Mutations in a minibinder against a Leotiomycetes Fe/B12 periplasmic-binding domain-containing protein

The target is an Fe/B12 periplasmic-binding domain-containing protein from Leotiomycetes, possibly a single domain of it.

Target sequence: MSIIHPAINPCPHTQPSKTAPPENIPRTSLLLLILIPHQYPHTPHRPLSPSPDYHSDVSIFGPYKLVTVNKVPARAKILIGRVVEDVKEDYTIEYVKNAERLEDVKAMVEEQQPDVLFVASMWTTEEANEIQSIAKSTKPGIKTMAIPHGLQVEKGPDAVVEFLKKQWPGLVDN

Starting binder sequence: MIELYREVLEEVKKNGLYDKFRKFRREIYEAMANGESLDKFLPSEPMDEFMEIYERVLRRRAGR

Here is the predicted structure of the unmutated complex.
Amino acid sequence: MSIIHPAINPCPHTQPSKTAPPENIPRTSLLLLILIPHQYPHTPHRPLSPSPDYHSDVSIFGPYKLVTVNKVPARAKILIGRVVEDVKEDYTIEYVKNAERLEDVKAMVEEQQPDVLFVASMWTTEEANEIQSIAKSTKPGIKTMAIPHGLQVEKGPDAVVEFLKKQWPGLVDN
Amino acid sequence: MIELYREVLEEVKKNGLYDKFRKFRREIYEAMANGESLDKFLPSEPMDEFMEIYERVLRRRAGR
Repeated sequence: MSIIHPAINPCPHTQPSKTAPPENIPRTSLLLLILIPHQYPHTPHRPLSPSPDYHSDVSIFGPYKLVTVNKVPARAKILIGRVVEDVKEDYTIEYVKNAERLEDVKAMVEEQQPDVLFVASMWTTEEANEIQSIAKSTKPGIKTMAIPHGLQVEKGPDAVVEFLKKQWPGLVDN
Repeated sequence: MIELYREVLEEVKKNGLYDKFRKFRREIYEAMANGESLDKFLPSEPMDEFMEIYERVLRRRAGR
């Protein structure tokens, strides 16, 4: 069928067995998969669409409105900027605001209605739990993540960026 | 197809390979933009690595 016999060099005998685990998957099959984001160009905003399920002019995943809770806003901007840039081909993340203090979190969540909130690594476990609790009580359904306390000090900012990128799919895929 | 892509991307990220995947994809996109054949990517080491991930995802989807 036209669906896929996608060997780049079409070997006449490369028919994989379909009755068991796929043992002989064509590499061109993966190429086609990798090219999916090329078929959906990155857009800087999400148009409202009455056809919600598979409108072809929308980014593959997103947009997600992101806020942070970080005592050092400039550092948050740098770290989040790296995450946004590194995943932009697949995810559209709109980083919109930071709260520097725990008492500002409720107001920020009310104002911004974010999809995702990150708690920076300088907050203790107890403080991070409280921040996440405030966010979730303010907007049910918000996704929150706390960077492990001390991670940036112990392993540096590259480790924080890698942690966030690693955790992102499980966080946003519901 | 998009759901399969999402699962492959999740598996890539869980294995800490997203930066390598992104670089590989960028090289493929650039070759396409230049009108070059993509045949050189098929025997490449990144293809070997990502095929292992892709096969794992496909087996998982087949209900195993």

All structures are models, and whether a mutation strengthens, weakens or maintains binding is computed, not measured.

The first mutant combines Lys13 to Val, Tyr18 to Gly and Met51 to Ala in the binder, and predicted affinity increases. Val13, in the first helix, keeps the contact with target Pro169 and adds Lys166, possibly helped by removing a positive charge near that lysine. Gly18 gives up the tyrosine's packing on target Val87 and hydrogen bond to Asp90, while Ala51 only grazes the target. Binder Arg22 gains a salt bridge to target Asp90 as binder Tyr5 loses its hydrogen bond there. No single mutation can be credited, and all three enter the baseline.

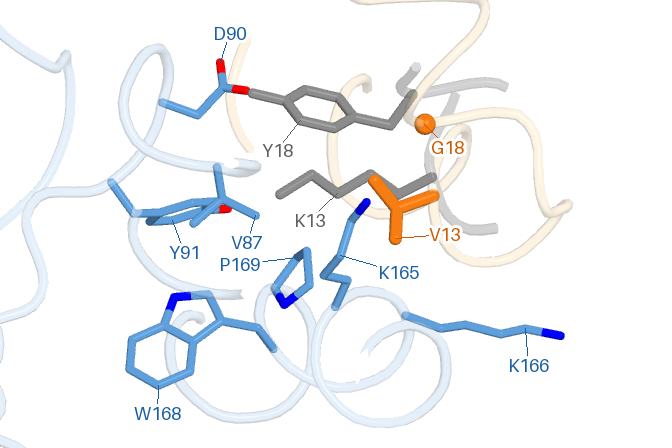
Lys13 to Val and Tyr18 to Gly near target Val87, Asp90, Lys166 and Pro169, with old side chains gray, new ones orange and target residues blue. Dashes in these pictures mark polar contacts in a single prediction; a bond that most other predictions lack is treated as absent in the text.

Met47 to Tyr is far inferior by the score. The methionine, in the binder's third helix, lies against target Arg27 and Leu30, and the mutant has no reliable pose. A rigid ring may fit there less readily than a flexible chain. Met47 stays.

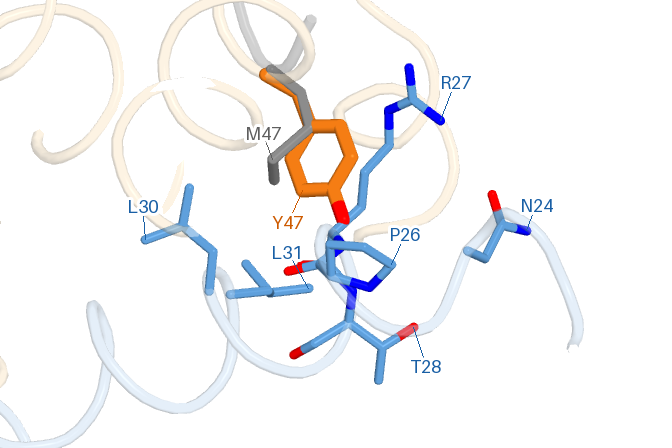
Met47 to Tyr, overlaid on the baseline pose, near target Arg27, Leu30 and Leu31.

With Tyr29 to Gln, the design is expected to be a stronger binder. The tyrosine, in the second helix, touches target Ile34, Leu35 and His38 and hydrogen-bonds to the Ile34 backbone, whereas glutamine retains only His38. However, binder Tyr5 recovers its hydrogen bond to target Asp90, and binder Ile28 moves from target Ile34 to Leu35. The smaller side chain may let the helices settle better. Gln29 joins the baseline.

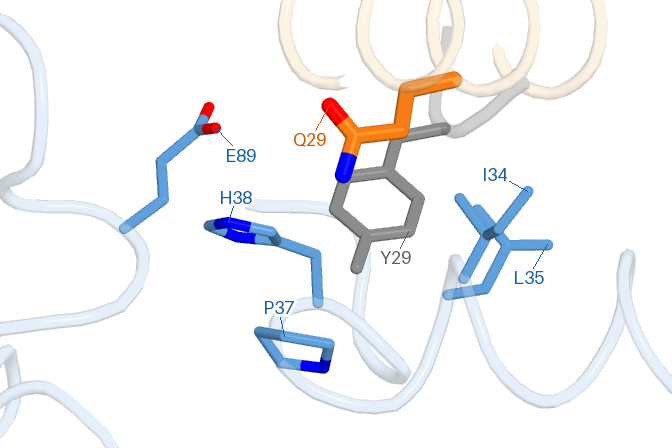
Tyr29 to Gln beside target Ile34, Leu35, His38 and Glu89.

Leu4 to Val, Asp19 to Pro, Asp48 to Asn and Glu55 to Gln together decrease predicted affinity sharply. No dependable pose emerges. In the baseline, binder Leu4 rests on target Leu33, and binder Asp19 and Asp48 pair with target Lys165 and Arg27, respectively. Losing those charges is a plausible cause, and the set is discarded.

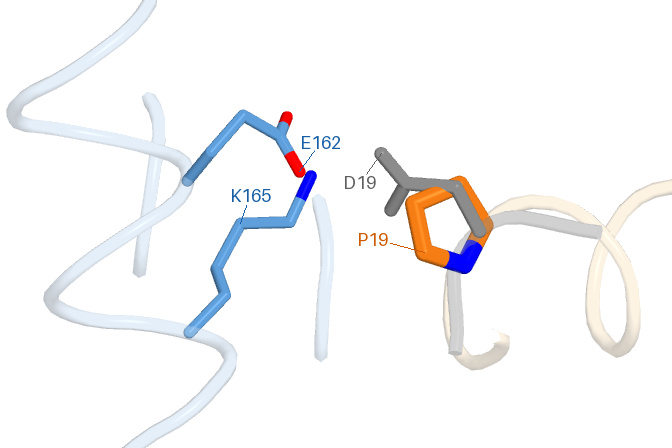
Asp19 to Pro, overlaid on the baseline pose, near target Glu162 and Lys165.

The mutant carrying Leu4 to Met, Arg6 to Tyr, Arg25 to Glu and Glu55 to Lys is expected to be a much weaker binder. Its placement is uncertain. Binder Arg6 normally lies on target Phe61 and forms a salt bridge with Asp173, which tyrosine cannot do. Binder Arg25 pairs with target Glu89 and Asp90, which would probably repel glutamate. The baseline is unchanged.

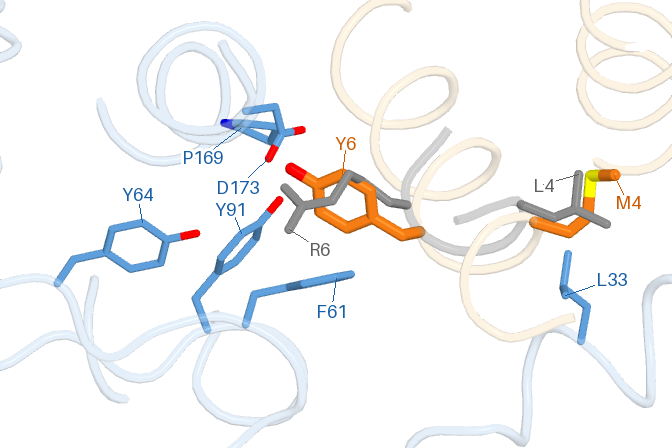
Arg6 to Tyr and Leu4 to Met, overlaid on the baseline pose, near target Leu33, Phe61 and Asp173.

For Val13 to Ala, Arg25 to Pro, Gln29 to Phe and Leu42 to Gln, predicted affinity decreases steeply. The model finds no convincing arrangement. Proline removes the Arg25 salt bridges and may distort the binder's second helix, while glutamine replaces a loop leucine that covers target Arg27 and Leu31. None is kept.

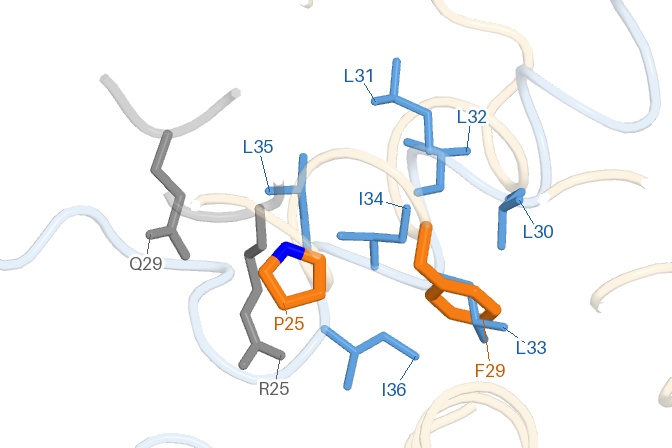
Arg25 to Pro and Gln29 to Phe, overlaid on the baseline pose, near target Leu31, Ile34 and Leu35.

Leu4 to Glu, Arg6 to Phe and Glu55 to Gln give a mutant far inferior by the score. Without a trustworthy pose the cause is inferred: Glu4 would put a charge against hydrophobic target Leu33, and Phe6 cannot pair with target Asp173. Binder Glu55 only brushes target Pro26 and seems less likely to matter. The baseline stands.

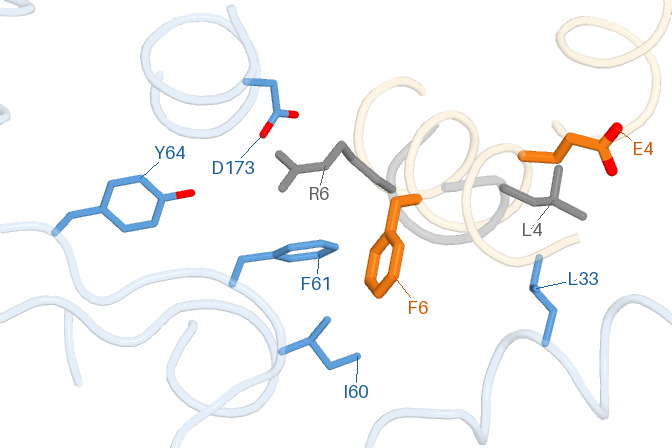
Arg6 to Phe and Leu4 to Glu, overlaid on the baseline pose, near target Leu33, Phe61 and Asp173.

Met47 to Leu alone greatly decreases predicted affinity. Methionine here spans target Arg27, Leu30 and Leu31, and leucine yields no credible pose. Since both are hydrophobic, shape probably matters, with the longer, unbranched chain fitting better. Met47 is retained.

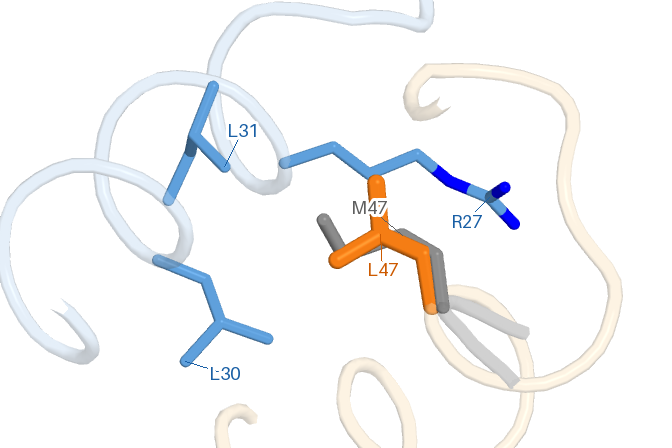
Met47 to Leu, overlaid on the baseline pose, near target Arg27, Leu30 and Leu31.

Combining Ile2 to Leu, Glu10 to Arg, Lys14 to Arg and Gln29 to Lys increases predicted affinity. Binder Glu10 sits near the like-charged target Asp173, and arginine turns this into a salt bridge while still touching Pro169. Lys29 keeps target His38 and adds a salt bridge to Glu89. Leu2 covers target Ile60 and Phe61 as isoleucine does, and position 14 remains peripheral. Better charge matching is the likely explanation, and all four pass into the baseline.

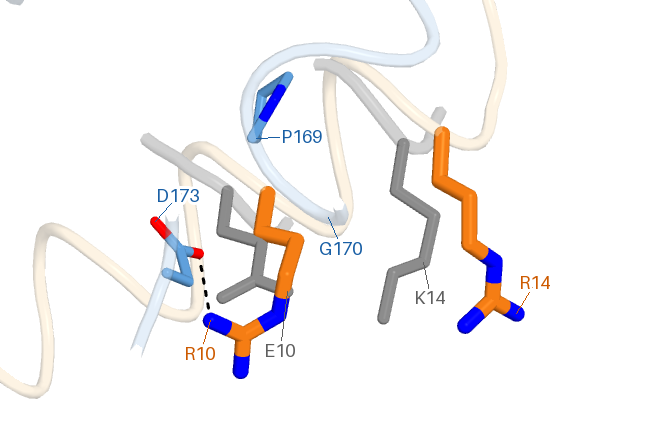
Glu10 to Arg and Lys14 to Arg near target Pro169, Gly170 and Asp173.

A mutant with Arg25 to Glu, Leu42 to Tyr, Ser44 to Asp and Ala51 to Pro is expected to bind far more weakly. It cannot be placed with confidence. The charge facing target Glu89 and Asp90 is again reversed, the leucine on target Leu31 is replaced, and proline may disrupt the binder's third helix. These mutations are dropped.

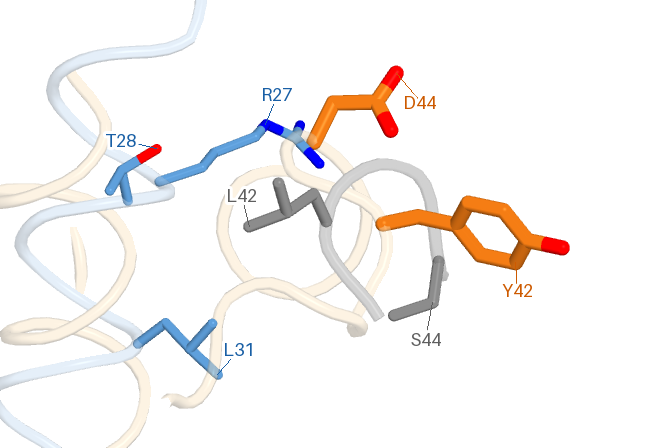
Leu42 to Tyr and Ser44 to Asp, overlaid on the baseline pose, near target Arg27, Thr28 and Leu31.

With Leu2 to Ile, Arg25 to Glu, Asp39 to Ser and Pro43 to Leu, predicted affinity decreases greatly. Glu25 still touches target Ile34 but loses the salt bridges to Glu89 and Asp90. The binder shifts, so that its Ile2 and Tyr5 meet target His38 and its Tyr5 leaves target Ile36, Pro37 and Phe61. Ile2 is tolerated in earlier baselines and the two loop positions make little contact, so the charge reversal is the main suspect. The baseline is kept.

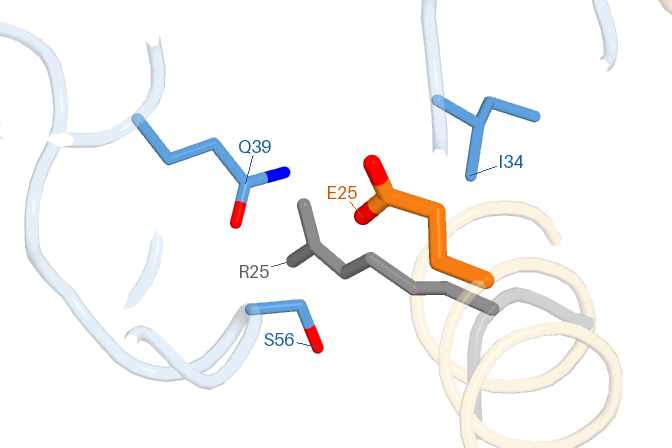
Arg25 to Glu, with the old binder overlaid on the new pose, near target Ile34, Gln39 and Ser56.

The combination of Leu2 to Pro, Met32 to Glu, Ser37 to Asp and Pro43 to Asp is much inferior by the score. Pro2 touches target Tyr40 instead of Ile60 and Phe61. Binder Tyr5 loses its packing on target Ile36 and Asp90, and binder Val8 leaves target Leu33, suggesting a loosened first helix. Glu32 still meets target Leu35, though with a charge ill suited to it, and the new aspartates make little or no contact. Nothing is carried forward.

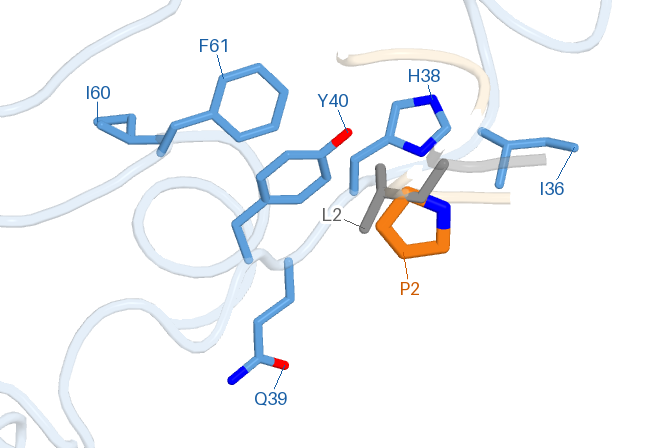
Leu2 to Pro near target Ile36, Tyr40, Ile60 and Phe61.

Lys29 to Ile, Asp39 to Glu, Leu42 to Tyr and Met47 to Tyr produce what is expected to be a weaker binder. Ile29 gains target Leu35 but forfeits the salt bridge to Glu89. Tyr47 hydrogen-bonds to the backbone of target Arg27, so a ring can be accommodated in this setting. Yet binder positions 38, 42 and 47 all lose target Leu31, and binder Asp48 no longer pairs with target Arg27. These losses probably outweigh the gains, and the baseline remains.

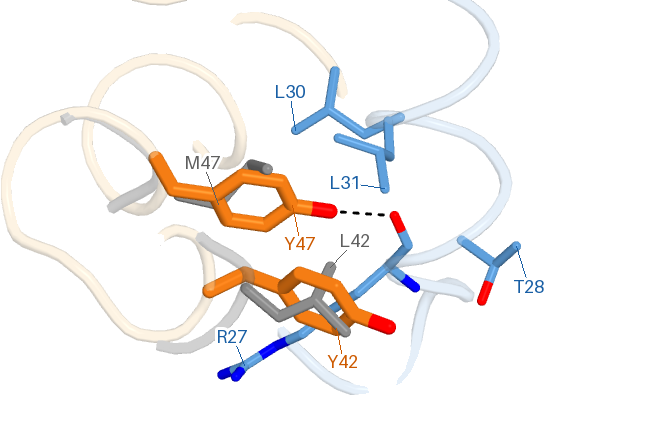
Met47 to Tyr and Leu42 to Tyr, with the old binder overlaid on the new pose, near target Arg27, Leu30 and Leu31.

Under Leu2 to Thr, Arg6 to Phe, Lys29 to Tyr and Met47 to Val, predicted affinity decreases markedly. No pose is well supported. The set removes binder charges that pair with target Asp173 and Glu89 and shortens side chains facing target Phe61 and Leu30, any of which could contribute. It is not adopted.

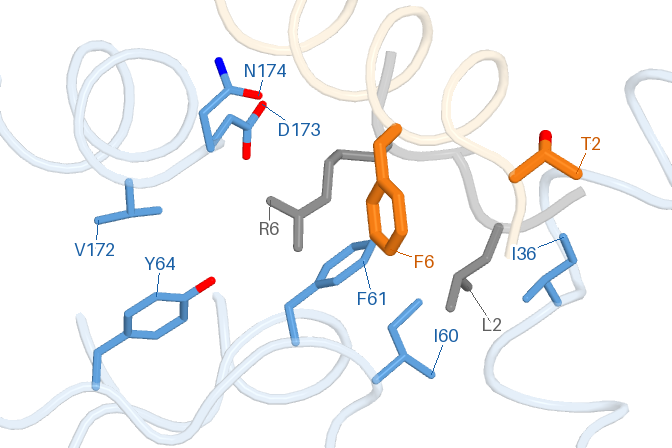
Arg6 to Phe and Leu2 to Thr, overlaid on the baseline pose, near target Ile60, Phe61 and Asp173.

Reverting Arg10 to Glu is far inferior by the score. The salt bridge to target Asp173 presumably gives way to repulsion, and the pose becomes unreliable. This isolated change supports a positive charge at binder position 10. The contacts do not explain the size of the loss, since earlier baselines tolerate Glu10. Arg10 stays.

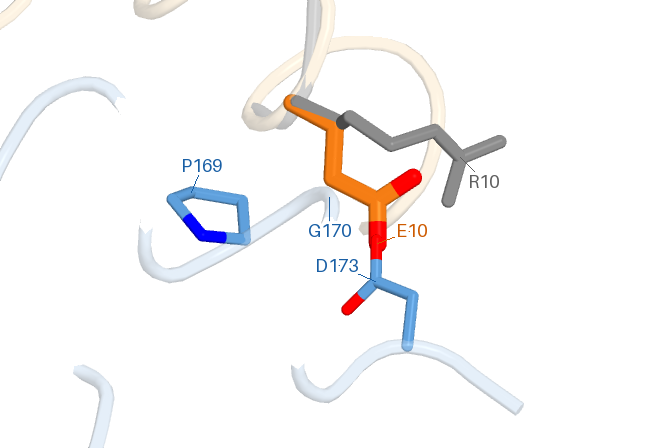
Arg10 to Glu, overlaid on the baseline pose, near target Pro169, Gly170 and Asp173.

Arg6 to Tyr, Phe24 to Gln and Lys29 to Tyr give a mutant expected to be a much weaker binder. Its pose is unresolved. The tyrosines cannot form salt bridges with target Asp173 and Glu89, and glutamine is probably a poorer partner than phenylalanine for target Ile34. The baseline is unaltered.

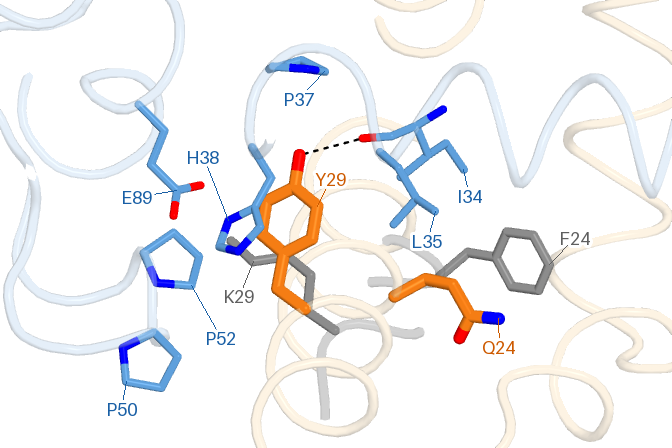
Lys29 to Tyr and Phe24 to Gln near target Ile34, Leu35, His38 and Glu89.

The best design is this baseline, which carries Ile2 to Leu, Glu10 to Arg, Lys13 to Val, Lys14 to Arg, Tyr18 to Gly, Tyr29 to Lys and Met51 to Ala. Its predicted affinity is far above that of the start, and its interface is modelled with confidence.

Final binder sequence: MLELYREVLREVVRNGLGDKFRKFRREIKEAMANGESLDKFLPSEPMDEFAEIYERVLRRRAGR

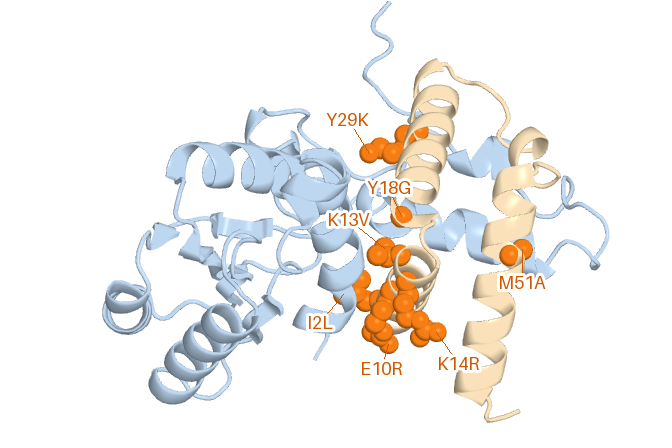
The final complex, with the target pale blue, the binder pale orange and side chains that differ from the start as orange spheres.

The predictions favor hydrophobic coverage of the target's Leu30 to Ile36 stretch and its Ile60 and Phe61, supplied by binder Leu2, Leu4, Tyr5, Phe21, Phe24, Leu42, Met47 and Tyr54. Around this, they favor complementary charges: binder Arg6 and Arg10 at target Asp173, binder Arg25 at target Glu89 and Asp90, binder Lys29 at target Glu89, and binder Asp48 at target Arg27. Single mutations support methionine at binder position 47, arginine at 10 and a slimmer polar residue over tyrosine at 29; the other preferences rest on modelled contacts and combined mutations. The predictions disfavor acidic residues at binder positions 10 and 25, aromatic replacements for Arg6, new prolines in the helices, and changes that uncover target Leu31 or Leu33.